Minibinder design against Helicobacter phosphoribosylglycinamide formyltransferase 1

The target is phosphoribosylglycinamide formyltransferase 1 from Helicobacter.

Target sequence: MPAMHSLKLGILFSGEGSNMQNLIQKLHHKVYSRQDSPTRLEVVLCATNNPKANGLRRCVSLRMPYLVGTQDDFITAFKGCDLLLCAGYNKILSPKFLAHHKAINIHPAFLPHHKGARALERSFHSQSGLGVSVHWVSEELDSGELILQERLNLNPLESLENYTRRVHALEHRLYPQAVLKALKLCAHA

Starting binder: MSEEEEIKELKEELKVLILLAKSSLSYLPDSYKEFKKIVNEELKKIKKKEFKETSPEGLKFLIAILEIILKILMKIGEEEVKKEEKK

In silico complex, binder last:
Amino acid sequence: MPAMHSLKLGILFSGEGSNMQNLIQKLHHKVYSRQDSPTRLEVVLCATNNPKANGLRRCVSLRMPYLVGTQDDFITAFKGCDLLLCAGYNKILSPKFLAHHKAINIHPAFLPHHKGARALERSFHSQSGLGVSVHWVSEELDSGELILQERLNLNPLESLENYTRRVHALEHRLYPQAVLKALKLCAHA
Amino acid sequence: MSEEEEIKELKEELKVLILLAKSSLSYLPDSYKEFKKIVNEELKKIKKKEFKETSPEGLKFLIAILEIILKILMKIGEEEVKKEEKK
């Protein structure tokens, strides 16, 4: 009997790893349809540039293999991955890295508004470009092709703290959907 | 696949496993300092054997050893997390 087709995912992170944990919980070992063929997703490796990232504790608890290293290390370690997911990774992926790997990223603003750092806070204070965007990574920061995005609106007198919680909740819902879209996968009937 | 291509792929896999083992080892608290020293020395020996190895069978053996080492390191890390959660 031929083995079920599988697609291998890798995740990059630098901090708390909440999106990483969410992606693993929602996608790892799950089966989807690709042109009526069952396809299993597998998260095979998580990697960080930060040896003190709190997300390492999540990798340990989830029994997920992980690597602390540089982008040169990651180029080799992610060999065979079909897609890389940036989930709070705080470095720009180099042209060398992108020559070897396809990657997508989640950004806490409604692109093309608020490219770059502190986009959540900048969108909140400007009251514009609020939301979350998932996009392909290109050499230009936050400028690759959009996959999926969703607007948010501020509630009356909403604090930054409350808005941040809503952004994180939207990220947790949207990122798994964007991964499926990027891979042309449908939910299993 | 030619034997040369298989050897190249096995050497790349072994290099990645060494990096994974080093990452898991460095996560362990400082109370493991002597253990970390011993395991790092063994990883260096494995890397030297990989450099000299010319057969797929020898490389597969080294890979199997590293997979066991990695499983052990990840289990120790998980137990350390559980200890912290119990307070």

All structures and effects on binding here are computed predictions, not measurements.

1. The first candidate makes binder replacements V16A, L20Y and E78H. In the starting template, V16 rests against target T76 and A77, L20 meets target L67, and E78 forms a salt bridge with target R63. The set is predicted to weaken binding greatly. No reliable docking emerges; lost packing, added bulk or the missing charge could each be responsible.

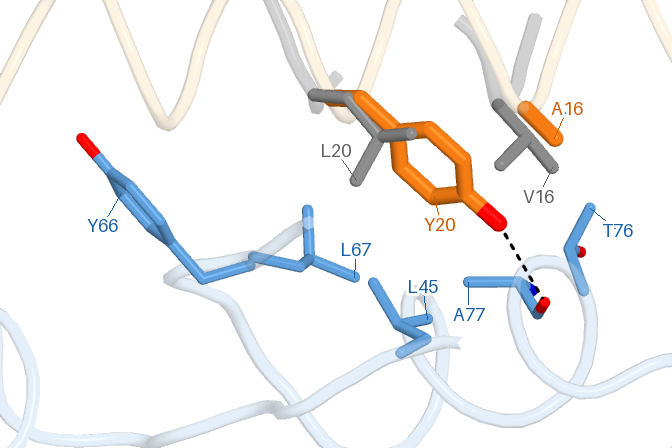
L20Y and V16A near target L67, T76 and A77, with old side chains gray, new ones orange and target residues blue. In every panel, a dashed line is a polar contact in that particular model; only those that persist from model to model count as bonds in the text.

2. E84F replaces a helix 3 glutamate that pairs with target R57. The candidate is a poorer predicted binder. F84 and binder E85 both lie against that arginine, but this packing apparently cannot make up for the salt bridge.

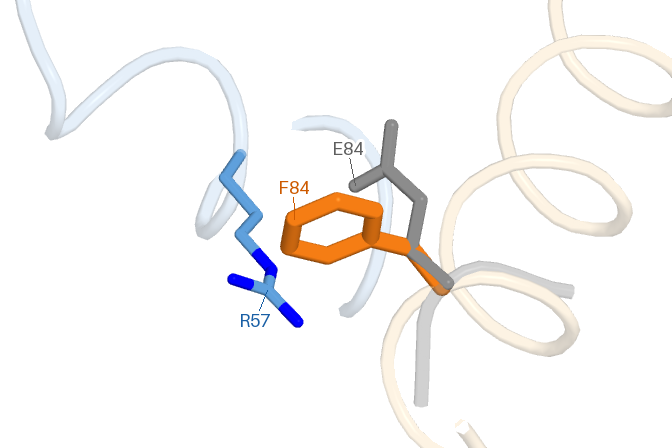
E84F beside target R57.

3. M74I changes a helix 3 methionine touching target R63 and P65. It is predicted to destabilize the complex severely. I74 reaches only the arginine, and its shorter, beta-branched side chain may fit this helical position poorly.

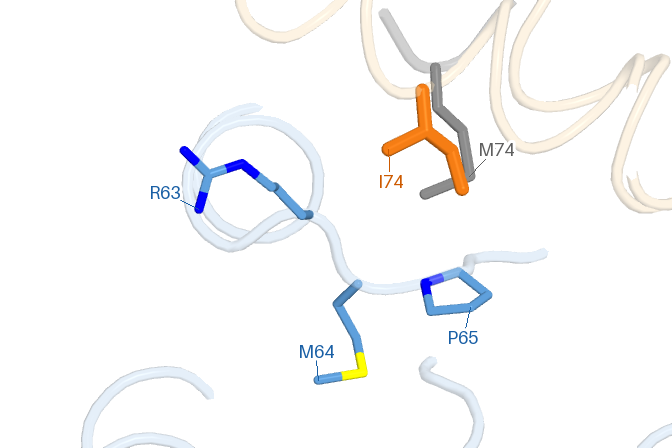
M74I with target R63, M64 and P65.

4. L20M, S23W and E84G come together. L20 touches target L67, E84 pairs with target R57, and S23 nestles against the target's Y66 to V68 strand, hydrogen bonding to the V68 backbone. A much weaker binder is expected. Its placement is uncertain, plausibly because tryptophan cannot fit the serine's space, though the other replacements may contribute.

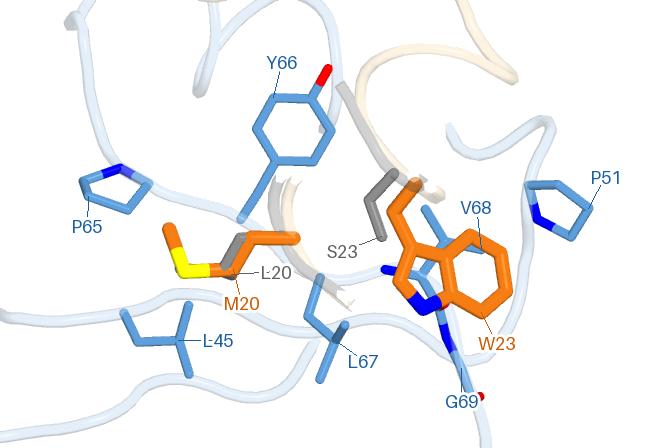
S23W and L20M overlaid on the template's pose, near target Y66, L67 and V68.

5. E12Y, L20G and E84D alter the partners of target K79, L67 and R57, respectively. Together they are predicted to be very harmful, and no dependable complex is modelled. Tyrosine cannot keep E12's salt bridge, and glycine may loosen helix 1.

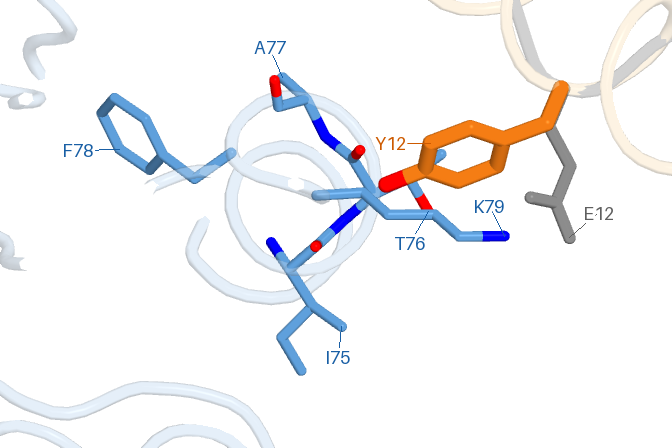
E12Y overlaid on the template's pose, near target T76 and K79.

6. S24A changes a residue that grazes target Y66, while K45E and I65K change residues with no consistent target contact. This better predicted binder becomes the template. The three positions touch the target no more than before. Binder M74 loses target R63 and P65, and binder K75 no longer sits near the like charge of R63. Reduced repulsion or alanine's preference for helices might help, but the contacts give no clear explanation.

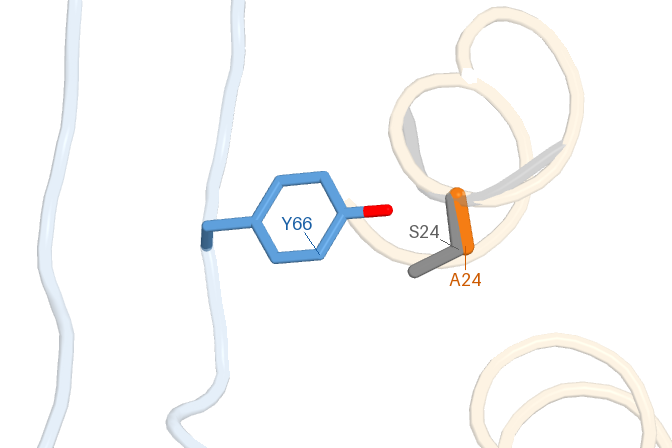
S24A beside target Y66.

7. F61R puts a charge at a helix 3 position outside the interface. It is predicted to be harmless but no help, so the template stays. R61 also makes no lasting target contact, which probably explains the indifference.

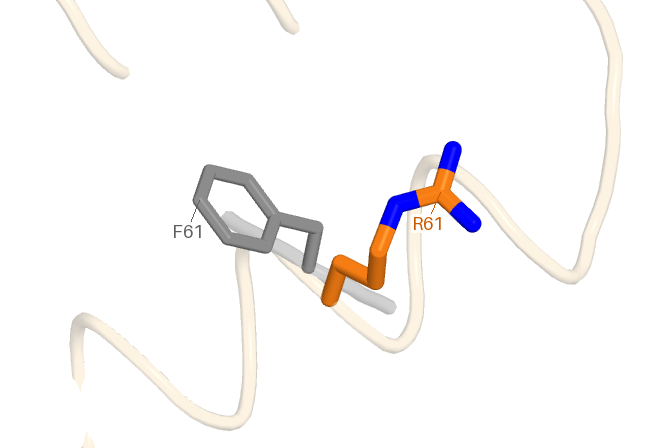
F61R, with no target residue close enough to draw.

8. G77I, V81T and E85H all fall on helix 3. G77 skims target V60, V81 lies against target R57 and V60, and E85 pairs with R57. The combination is predicted to weaken binding sharply. With no trustworthy arrangement to inspect, crowding, added polarity and a lost salt bridge all remain possible causes.

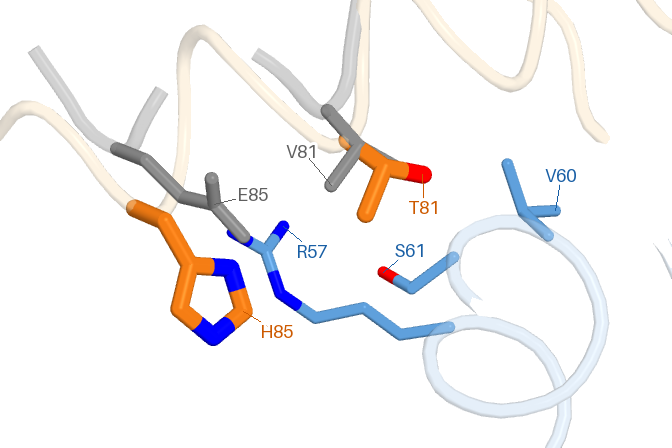
V81T and E85H overlaid on the template's pose, near target R57, V60 and S61.

9. V81E alone replaces the valine touching target R57 and V60. The result is a far poorer predicted binder with no well-defined docking. Despite the nearby arginine, burying a carboxylate against target V60 is probably costly.

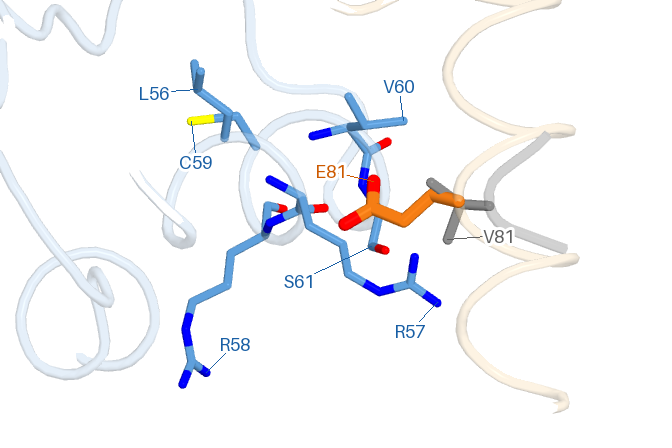
V81E overlaid on the template's pose, near target R57 and V60.

10. L20Q puts an amide in place of the leucine touching target L67. It is predicted to strengthen binding and joins the template. Q20 keeps that contact, and binder M74 now meets target Y66. Glutamine may suit a partly exposed site, packing with its methylenes while its tip stays hydrated.

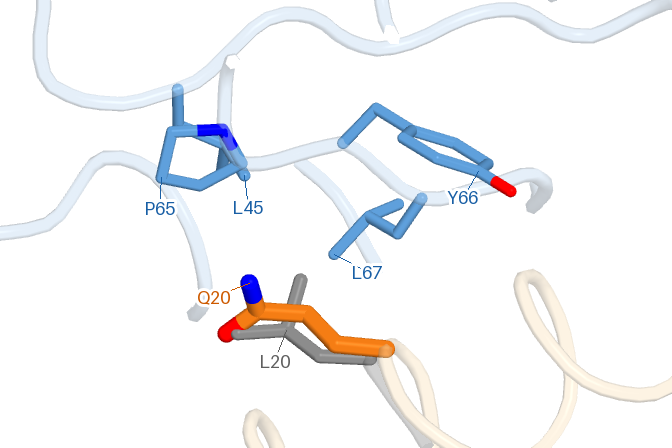
L20Q with target P65, Y66 and L67.

11. This candidate carries A24E, M74I and E84R. M74 rests on target Y66, which A24 brushes, and E84 only lightly touches target R57 in this template. The trio is predicted to destabilize the complex greatly, leaving its geometry unresolved. M74I was already costly alone, and R84 may repel target R57.

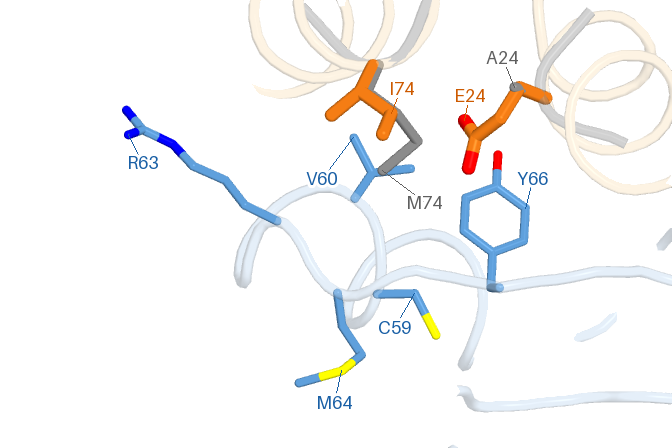
M74I and A24E overlaid on the template's pose, near target R63 and Y66.

12. E12V, Q20F and Y27V span helix 1, where E12 pairs with target K79, Q20 touches target L67, and Y27 covers target L56, R57 and V60. The candidate is expected to be a much weaker binder. V12 merely grazes target T76, F20 shifts to target P65 and Y66, and V27 meets target L56 and Y66. Losing the salt bridge and the broad aromatic cover likely outweighs the new contacts.

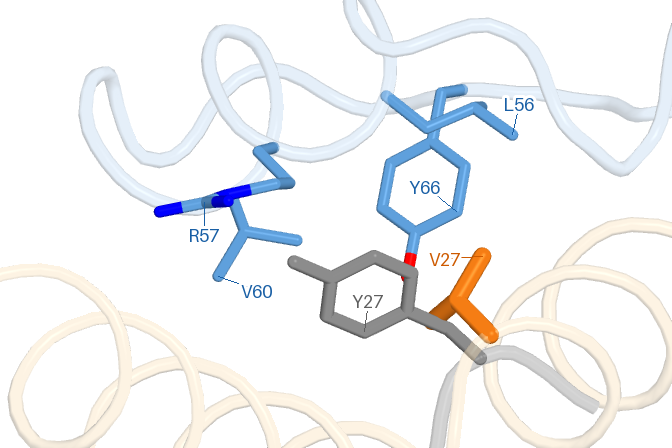
Y27V with target L56, R57, V60 and Y66.

13. E9I, E12S and V16A change a noncontacting glutamate, the partner of target K79, and the valine against target T76 and A77. Predicted binding weakens substantially. I9 stays out of contact, S12 only brushes the target, and A16 keeps just A77. The shorter side chains seem to give up both charge pairing and packing.

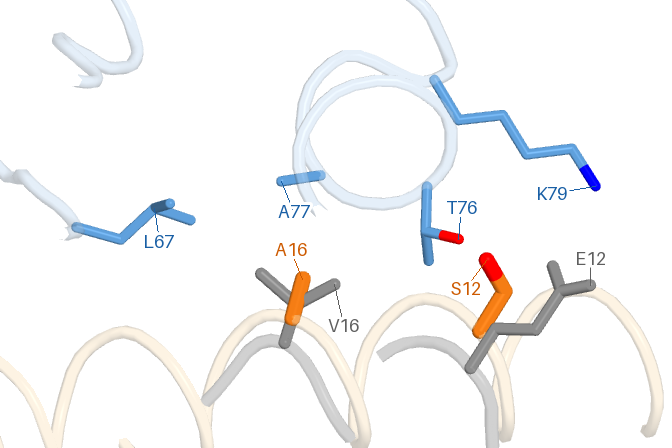
V16A and E12S with target T76, A77 and K79.

14. E12Y, V16M and E78D involve the salt bridges to target K79 and R63 and the packing at target T76 and A77. They are predicted to be very harmful. Yet Y12 touches target K79 and hydrogen bonds to the target's T76 backbone, while M16 and D78 retain their predecessors' contacts. The lost K79 salt bridge is a plausible cause, though no variant isolates it.

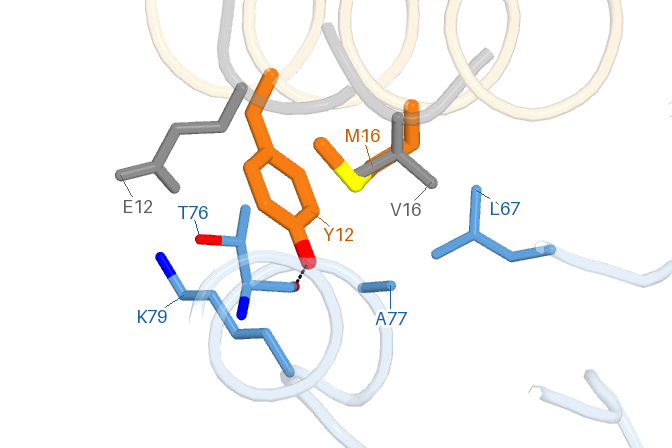
V16M and E12Y with target T76, A77 and K79.

15. Next come E12D, K15Y and Y27F. E12 pairs with target K79, K15 has no regular partner, and Y27 covers target L56, R57 and V60. The set is predicted to stabilize the complex and is carried forward. D12 keeps the salt bridge and adds target T76, Y15 hydrogen bonds to target D73, and F27 preserves the ring's contacts. These gains may jointly outweigh binder K8 approaching target K79 and binder V81 losing target R57.

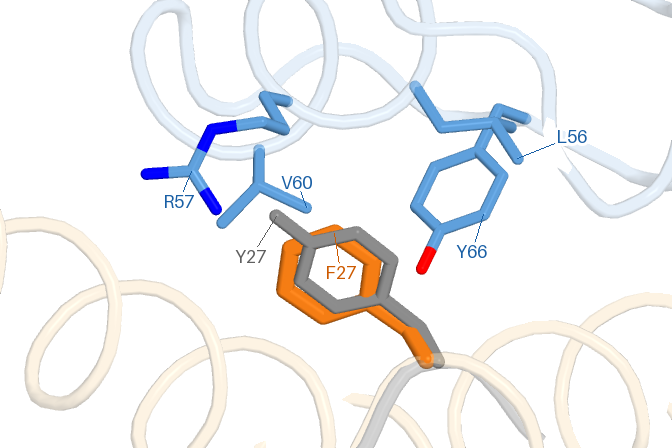
Y27F with target L56, R57 and V60.

16. V16F, Q20F and S23I enlarge residues facing target T76, A77 and the Y66 to V68 strand. This is a far poorer predicted binder, and it cannot be placed reliably. The extra bulk may hold helix 1 off the surface, and isoleucine lacks serine's hydrogen-bonding hydroxyl.

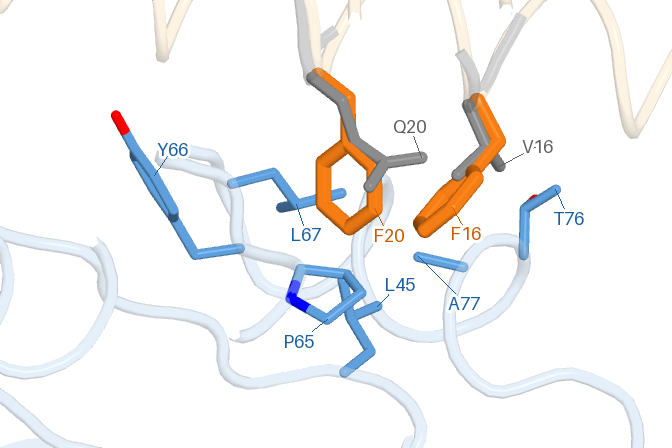
Q20F and V16F overlaid on the template's pose, near target L67, T76 and A77.

17. F27G, G77F and V81H change three residues around target V60, with F27 also covering target L56 and R57. They are predicted to weaken binding markedly. F77 lies against V60, but G27 loses contact and H81 only skims target S61. The new ring apparently cannot replace the packing surrendered at the other two positions.

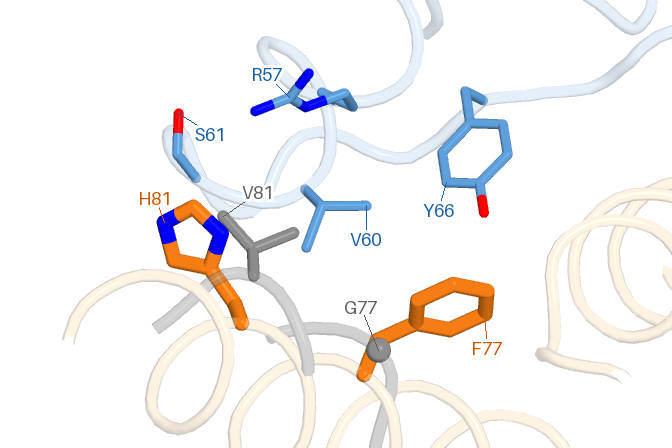
V81H and G77F with target R57, V60 and S61.

18. S23F alone replaces the serine that lies against the target strand and bonds to its V68 backbone. A much weaker binder is expected, and no convincing docking remains. The ring removes that hydrogen bond and is probably too large for so close an approach.

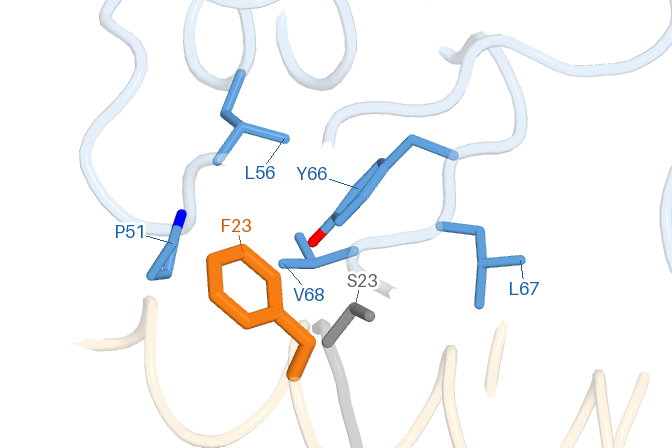
S23F with target Y66, L67 and V68.

The best design is candidate 15, a far better predicted binder than the start, with a confidently modelled interface. It carries E12D, K15Y, L20Q, S24A, Y27F, K45E and I65K.

Final binder: MSEEEEIKELKDELYVLILQAKSALSFLPDSYKEFKKIVNEELKEIKKKEFKETSPEGLKFLIAKLEIILKILMKIGEEEVKKEEKK

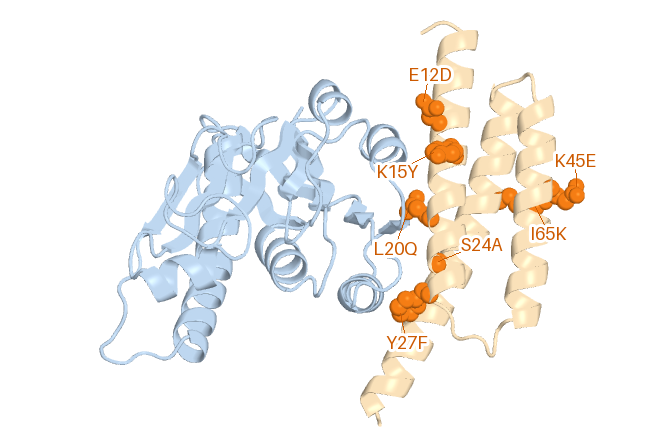
The final complex, with the target pale blue, the binder pale orange and side chains that differ from the start as orange spheres.

The predictions favor a binder whose helix 1 lies close along the target's Y66 to V68 strand. On that helix they favor a small hydrogen-bonding serine at 23 and glutamine over leucine at 20. Combined replacements suggest, less firmly, an acid at 12 for target K79, tyrosine at 15 for target D73, valine at 16 for target T76 and A77, and an aromatic ring at 27 over target L56, R57 and V60. Binder L19 touches target L67 and D73 but is untested.

On helix 3, the predictions favor methionine at 74, a compact nonpolar valine at 81 against target V60, and glutamate at 84 for target R57. Binder E78 pairs with target R63, though it is never varied alone. They disfavor bulk at 23, isoleucine at 74, an acid at 81, and trading the salt bridges at 12 or 84 for packing.